# Antibody Fv designs against an acetolactate synthase small subunit

The target was the acetolactate synthase small subunit from Candidatus Roizmanbacteria, possibly one domain of it: MGVGTESVFKNKFMKKIHTITVISENKPGVLYRIADLFLRRKINVEELHVGKTKNPNISLFTIKIEDHEDVIGKVVKQINKIIEVYEVKYE

Starting Fv, numbered sequentially along its heavy (H:) and light (L:) chains: VH: EVQLVESGGGLVQPGGSLRLSCAASGFPFSIFSMSWVRQAPGKGLEWVATINNDGSNKYYLDSVKGRFTISRDSSKNTLYLQMNSLRAEDTAVYYCAPDLEGITSYWGQGTLVTVSS VL: DIQMTQSPSSLSASVGDRVTITCKASQNVENYLAWYQQKPGKAPKTLIYLASNRQTGVPSRFSGSGSGTDFTLTISSLQPEDFATYFCLQDKSNRWTFGQGTKVEIK

The two are predicted to dock like this:
């Protein structure tokens, strides 16, 4: 049986919607490099918004994907390695 | 990891001057605007000043305009607040914070400024 | 300047209660709204950034909602450690403005 224990286990390994926030230089090609990371890992992006901030040289990305948290953590690390990316967080 | 260390606070008489410093690390300092925020004992948070990335634009709380000067030195990753003509109402803990364009999650521990006769 | 009107200024609640705190901006700030928690003698701690995103390590009982001018911080089941003062901040403009704060007291 173990209903309570199985529920906790399932929650830890279930796919969830995660929001990734990226602050980057506002330059051509940044969107492509981020999207390429998702393509290579075969991750479907559920929602994406990108736009300028009050500093026109900076872009703010909000990206929603549904996956396991460990996959999100790996993707966030890869996004952080992009030269034009200044900050990346997820929840 | 973003780190912010404020210093230069102390006890000063009304009319006196102090210069605060904020040593910053863990983010590309020269890219982002920086702000000073203060909190008087037992009171809420109050924005004081902002300086844009290259220092060409500076913004001030009306009550400190003309008395305080915000500045930055990107070669030292340091933000400054020169405070002149200090008044009792300037007594507060002063924090620096980077403007990460909607991610305003980073604070230092603050430095206390006390303006008292 | 953008004025931030936070309400209530204080409240008392019991452990387990749902607590709602609101901020209203005098102008459209889009989603550039953050919520902070501050305990006596401590620096503020970020709870929510960009209106609805929880900061790493913040318990799921905290949630933020709203956009434009009307924003809400909700604590779904108040815990003893949630006794604190809460502030909103708009950083849409270079001239930041904070709400005046809401002190949450545990009955």

All structures and binding outcomes here were computed, and none were measured.

## The edges of the site and target Lys54

Design 1 made H:I31S in CDR-H1, where isoleucine lay against target Ile58 and Tyr86. The variant looked like a worse binder in prediction than the starting design. It could not be placed reliably, but small, polar serine probably left that hydrophobic patch uncovered.

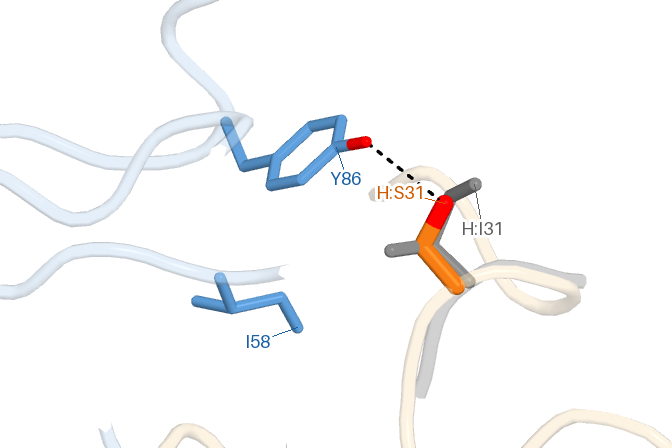
H:I31S beside target Ile58 and Tyr86, with the old side chain gray, the new one orange and target residues blue. The close-ups each come from a single predicted structure, whose polar contacts are dashed; only those that persist from model to model count as bonds in the text.

Design 2 made L:Q55F in CDR-L2, replacing a glutamine hydrogen-bonded to target Lys89. It was predicted to fall far short of the start, and its binding geometry was uncertain. Phenylalanine cannot accept that bond and may also have crowded the lysine.

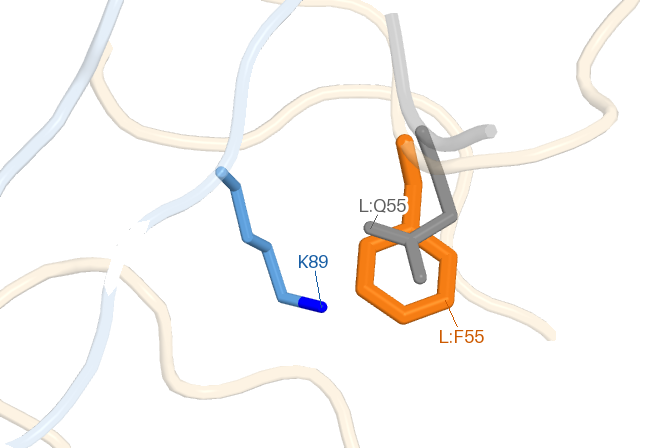
L:Q55F near target Lys89.

Design 3 made H:D99E in CDR-H3, where aspartate formed a salt bridge with target Lys54. Modelled affinity declined sharply, and no dependable complex emerged. Since the charge was unchanged, the extra methylene presumably misplaced the carboxylate or disturbed the loop.

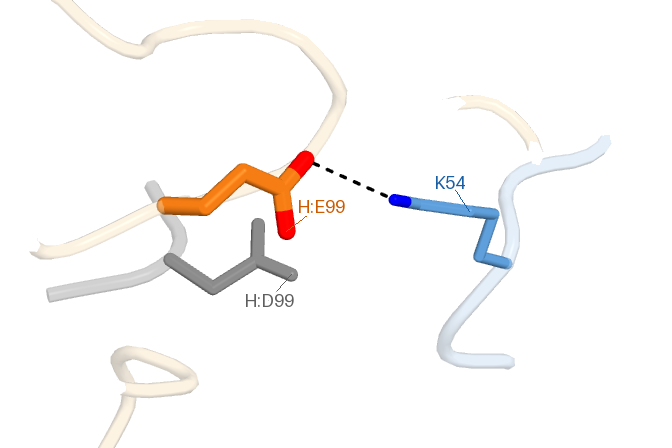
H:D99E near target Lys54.

Design 4 made H:Y106F, removing the hydroxyl from a CDR-H3 tyrosine that hydrogen-bonded to target Glu87. This appeared to compromise predicted binding severely. The model was too uncertain to read, but the ring alone evidently did not suffice.

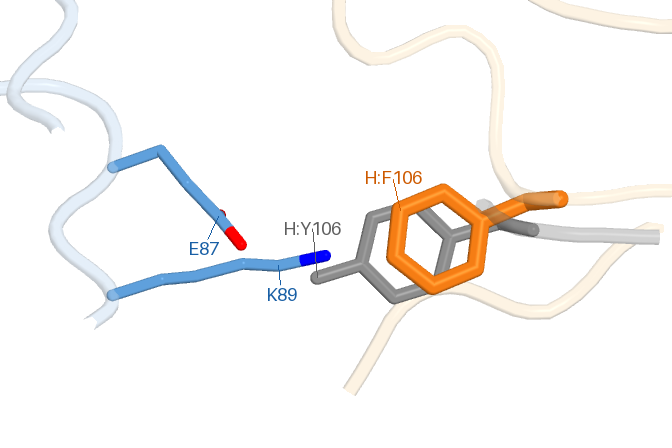
H:Y106F with target Glu87 and Lys89.

Design 5 made L:N94D in CDR-L3, where asparagine rested against target Lys54. Its computed binding underperformed the start, with no trustworthy placement. An acid beside a lysine seems attractive, but H:Asp99 and H:Glu101 already paired with Lys54, so more negative charge may have been unwelcome.

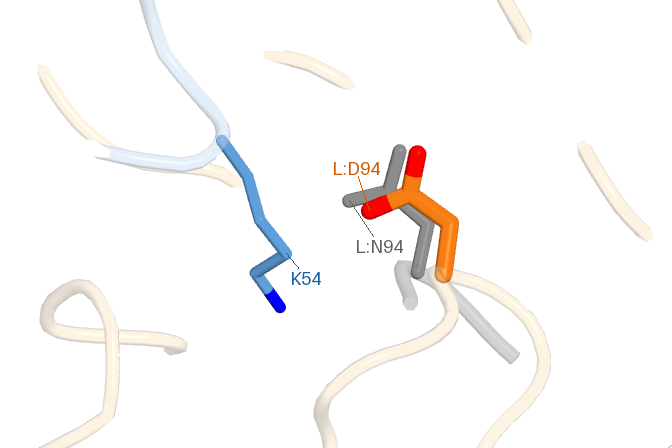
L:N94D near target Lys54.

## CDR-H3 and its surroundings

Design 6 made H:L100F at a CDR-H3 leucine that only grazed target Ile23. After this edit, predicted affinity was higher, and it became the best design so far. The phenylalanine lay against Ile23 and Glu87, while L:Tyr49 gained contact with target Thr21. The larger ring probably filled space that leucine had left open.

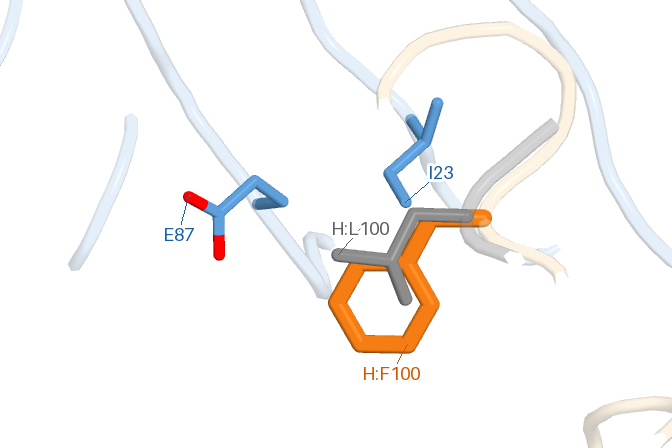
H:L100F with target Ile23 and Glu87.

Design 7 combined H:S33G, H:D99R and L:Y49R. H:Ser33 had brushed target Asn55, H:Asp99 had paired with Lys54, and the framework residue L:Tyr49 had covered Thr21 and Lys89. The variant looked like a far worse binder computationally than the best design so far, and could not be positioned with confidence. Both arginines put positive charge near target lysines, a plausible cause, though no edit was isolated.

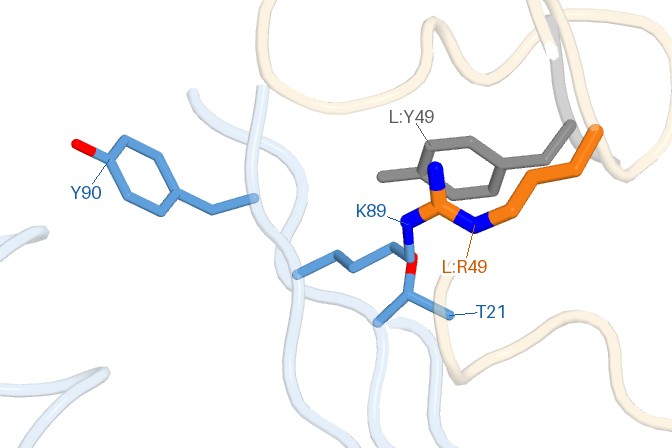
L:Y49R, laid onto the earlier design's pose, with target Thr21, Lys89 and Tyr90.

Design 8 made L:K92R at a CDR-L3 lysine that scarcely reached target Lys54. It roughly matched the best design so far in prediction and was not kept. Arginine was equally peripheral, so trading one positive side chain for another probably changed little.

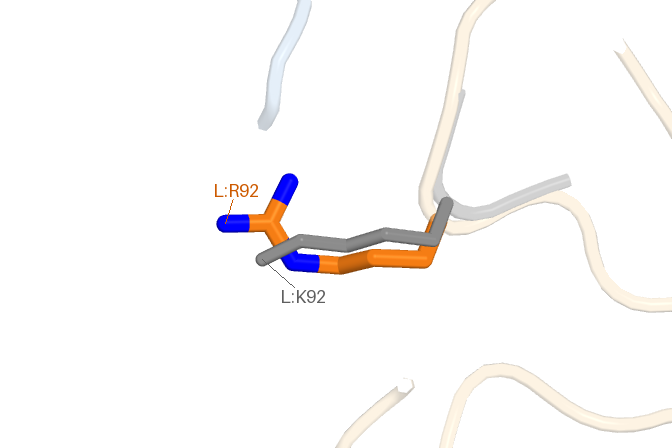
L:K92R, with no target residue close enough to be drawn.

Design 9 made H:Y106R at the tyrosine that touched and hydrogen-bonded to target Glu87. Modelled affinity dropped steeply, leaving no reliable structure. Arginine could in principle have paired with glutamate, so this result and H:Y106F suggested that the ring and hydroxyl mattered together, perhaps partly by supporting the loop.

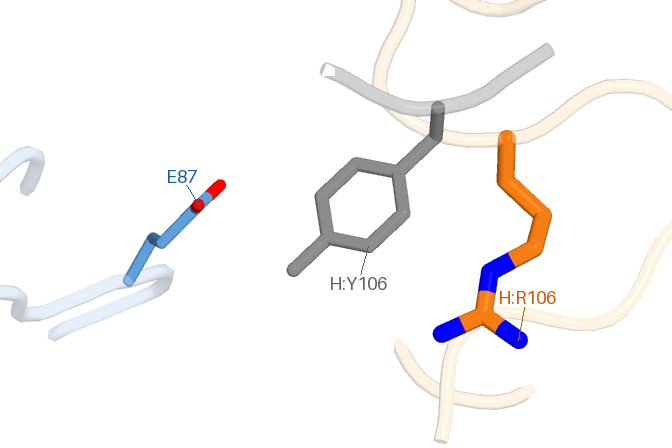
H:Y106R near target Glu87.

Design 10 made H:F100W, where phenylalanine contacted target Ile23 and Glu87. The edit appeared neutral for predicted binding, and phenylalanine stayed. Tryptophan leaned on Glu87 and hydrogen-bonded to it, but both this position and H:Phe32 lost contact with Ile23. The polar gain may have offset the hydrophobic loss.

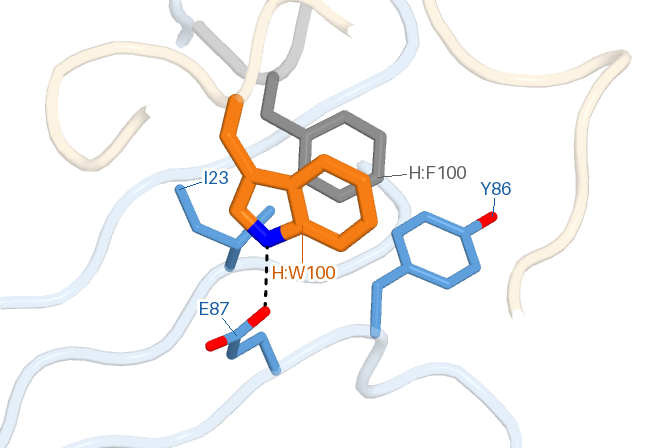
H:F100W with target Ile23, Tyr86 and Glu87.

## The target's strand surface

Design 11 combined H:I103M and H:T104P in CDR-H3 with L:N53M in CDR-L2. H:Ile103 had lain against target Ile23 and Lys89, H:Thr104 had made no consistent contact, and L:Asn53 had skimmed Thr19 and Glu91. Computed binding outperformed the best design so far, and all three edits were carried forward.

H:Met103 spread across target Thr21, Ile23, Glu87, Val88 and Lys89. H:Pro104 met Lys89, and L:Met53 covered Thr19, Thr21 and Glu91. Target Thr21 also gained a hydrogen bond from L:Tyr49 and contact with L:Leu50, while H:Glu101 reached Asn55. Meanwhile H:Phe100 left Ile23, and the hydrogen bonds from H:Ser105 to Lys89 and H:Tyr106 to Glu87 disappeared. Broader coverage of the strands probably outweighed those losses, though this design could not apportion credit among the edits.

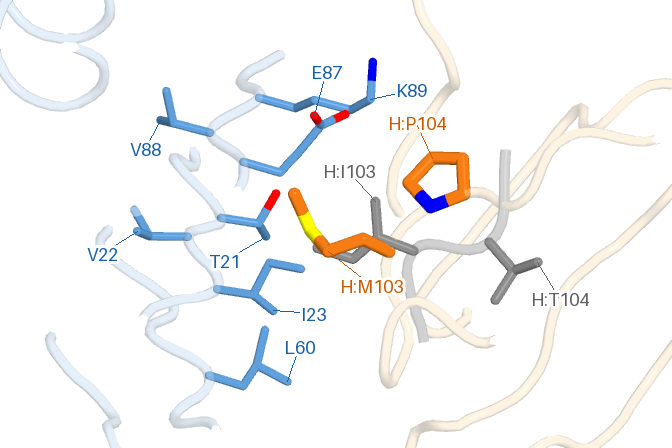
H:I103M and H:T104P with target Thr21, Ile23, Glu87, Val88 and Lys89.

## The target loop from Thr53 to Asn57

Design 12 made H:N53D in CDR-H2, where asparagine made only glancing contact with target Asn55. After the edit, predicted affinity was higher, making this the best design so far. Aspartate hydrogen-bonded to Asn55, probably because a carboxylate is a stronger acceptor than an amide of similar size.

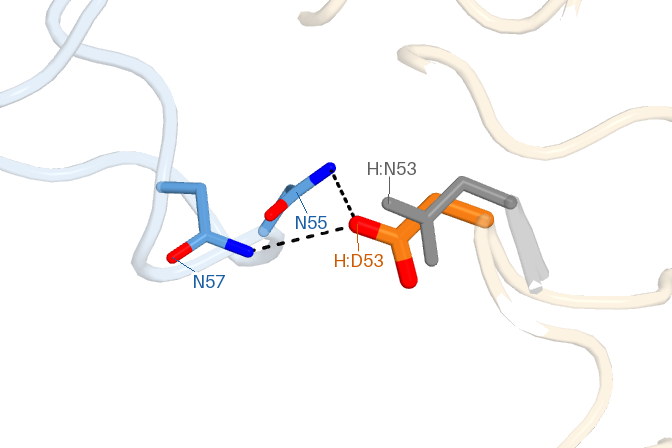
H:N53D with target Asn55 and Asn57.

Design 13 made H:E101S in CDR-H3. The glutamate had hydrogen-bonded to target Thr53, touched Thr53 and Ile58, and formed a salt bridge with Lys54. The variant looked like a much worse binder in the model. Serine held on to Thr53 but lost Lys54 and Ile58. The backbone of L:Ser93 gained a hydrogen bond to Lys54, but H:Asp53 lost Asn55, L:Tyr32 lost Leu60 and L:Leu50 lost Thr21. Glutamate's charge and reach had probably steadied the wider interface.

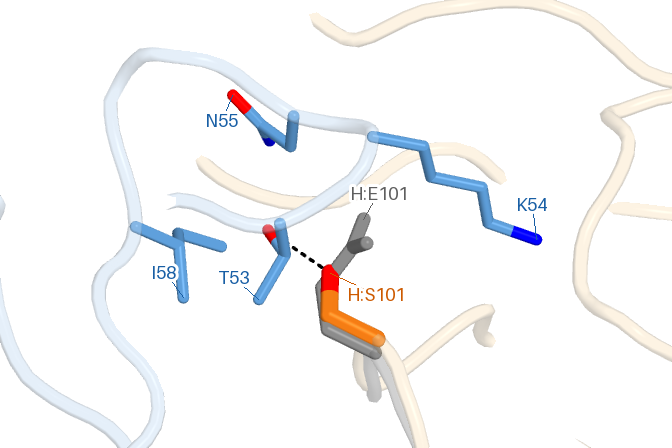
H:E101S with target Thr53, Lys54, Asn55 and Ile58.

## The light chain's footprint and target Lys54

Design 14 combined H:D99Y, L:Y32I and L:L50F. H:Asp99 had paired with target Lys54, L:Tyr32 in CDR-L1 had contacted Leu60, and L:Leu50 in CDR-L2 had touched Thr21 and Leu60. The set was predicted to trail the best design so far by a wide margin, and its placement was unresolved. Losing the salt bridge, reshaping the fit around Leu60, or both could have been responsible.

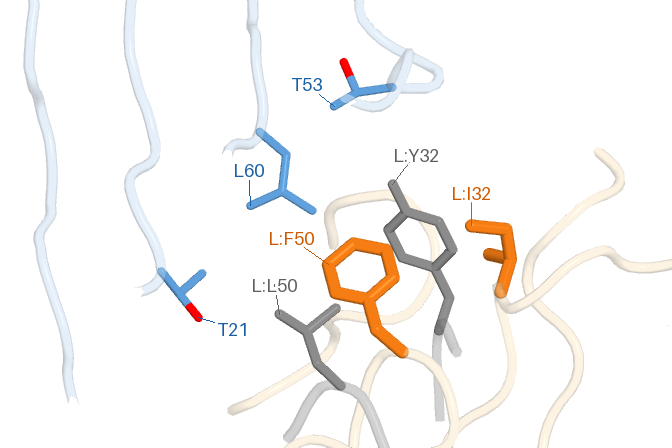
L:L50F and L:Y32I with target Thr21, Thr53 and Leu60.

Design 15 combined L:Y49A, L:R54H and L:K92L. L:Tyr49 had covered target Thr21 and Lys89 and hydrogen-bonded to Thr21, L:Arg54 had made a backbone hydrogen bond with Glu91, and L:Lys92 had barely reached Lys54. Modelled affinity fell heavily, with no credible complex. Removing the tyrosine ring seemed the likeliest cause, but the edits were not separated.

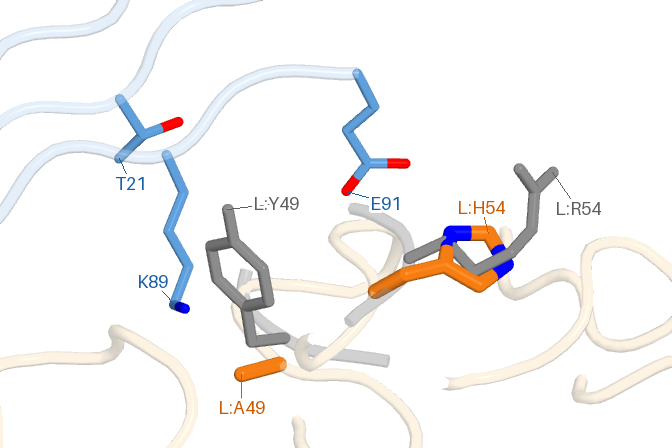
L:R54H and L:Y49A with target Thr21, Lys89 and Glu91.

## The surface around target Ile23

Design 16 made H:M103I, restoring the original residue where methionine spanned target Thr21, Ile23, Glu87, Val88 and Lys89. This appeared to weaken predicted binding greatly, and the arrangement became uncertain. The reversal isolated methionine's importance in this background. Isoleucine had been tolerated beside H:Thr104, so its shorter, branched shape may have fitted poorly once H:Pro104 was present.

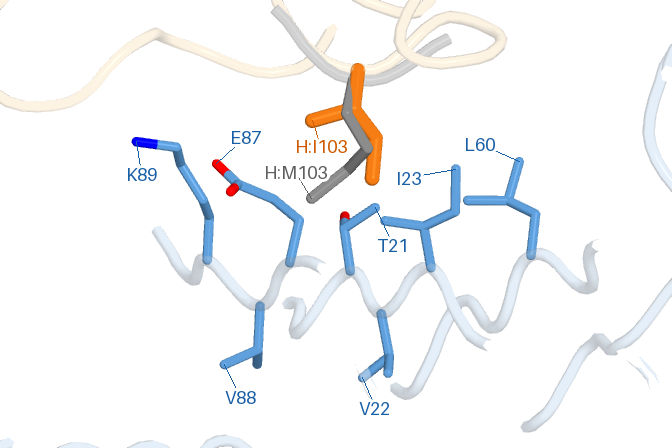
H:M103I with target Thr21, Ile23, Glu87, Val88 and Lys89.

Design 17 made H:F32L in CDR-H1, where the ring sat against target Ile23, Ile58 and Tyr86. Its computed binding underperformed the best design so far. Leucine only grazed Ile58. H:Phe100 regained Ile23, H:Met103 reached Leu60 and H:Tyr106 again hydrogen-bonded to Glu87, but the bonds from H:Asp53 to Asn55 and L:Gln55 to Lys89 were lost. Leucine was probably too small to span the patch.

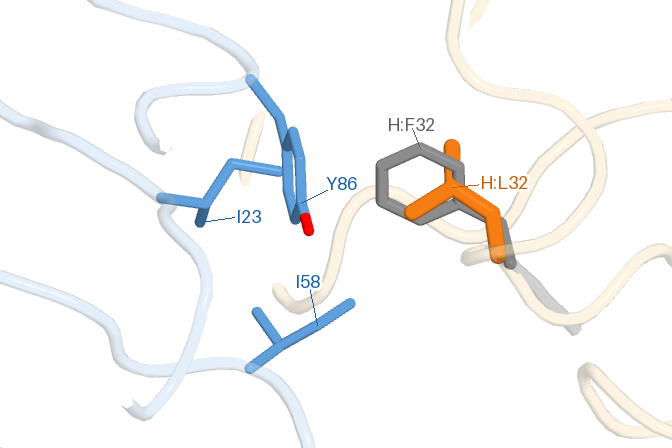
H:F32L with target Ile23, Ile58 and Tyr86.

## The resulting interface

Design 12 was the best overall, carrying H:N53D, H:L100F, H:I103M, H:T104P and L:N53M. It was predicted to bind far better than the start, with a confidently modelled interface.

Final sequence: VH: EVQLVESGGGLVQPGGSLRLSCAASGFPFSIFSMSWVRQAPGKGLEWVATINDDGSNKYYLDSVKGRFTISRDSSKNTLYLQMNSLRAEDTAVYYCAPDFEGMPSYWGQGTLVTVSS VL: DIQMTQSPSSLSASVGDRVTITCKASQNVENYLAWYQQKPGKAPKTLIYLASMRQTGVPSRFSGSGSGTDFTLTISSLQPEDFATYFCLQDKSNRWTFGQGTKVEIK

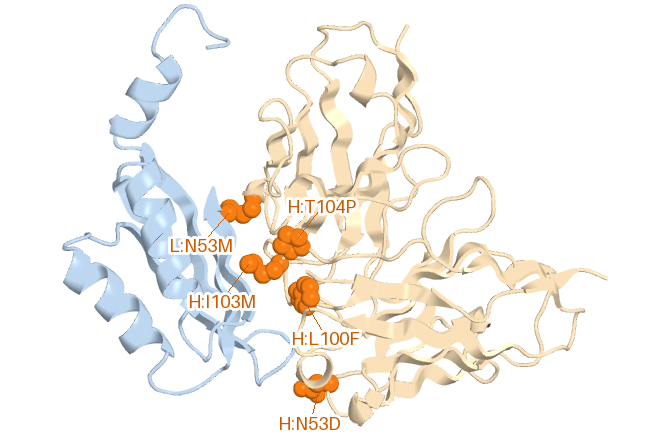
The whole final complex, with the target pale blue, the binder pale orange and side chains that differ from the start as orange spheres.

## What the target wants

On the target's strands, the predictions favored broad, largely nonpolar coverage. That meant flexible H:Met103 across Thr21, Ile23 and Glu87 to Lys89, with H:Ile31 and aromatic H:Phe32 over Ile58 and Tyr86. H:Pro104 and L:Met53 extended the coverage but were never tested alone. Neither were L:Tyr49 over Thr21 and Lys89, or L:Tyr32 and L:Leu50 over Leu60. Position H:100 favored an aromatic ring, with tryptophan offering no advantage over phenylalanine.

The target's loop favored precisely placed acids: short H:Asp99 and longer H:Glu101 for Lys54, and H:Asp53 for Asn55. Polar L:Gln55 suited target Lys89. Tyrosine was preferred at H:106 in the early designs, although its Glu87 hydrogen bond was absent from the best one.

The predictions argued against shrinking H:Ile31, H:Phe32 or H:Glu101, restoring isoleucine at H:103, lengthening H:Asp99, placing phenylalanine at L:55 or adding an acid at L:94. Charge complementarity alone was a poor guide, and side-chain length and shape appeared to matter as well.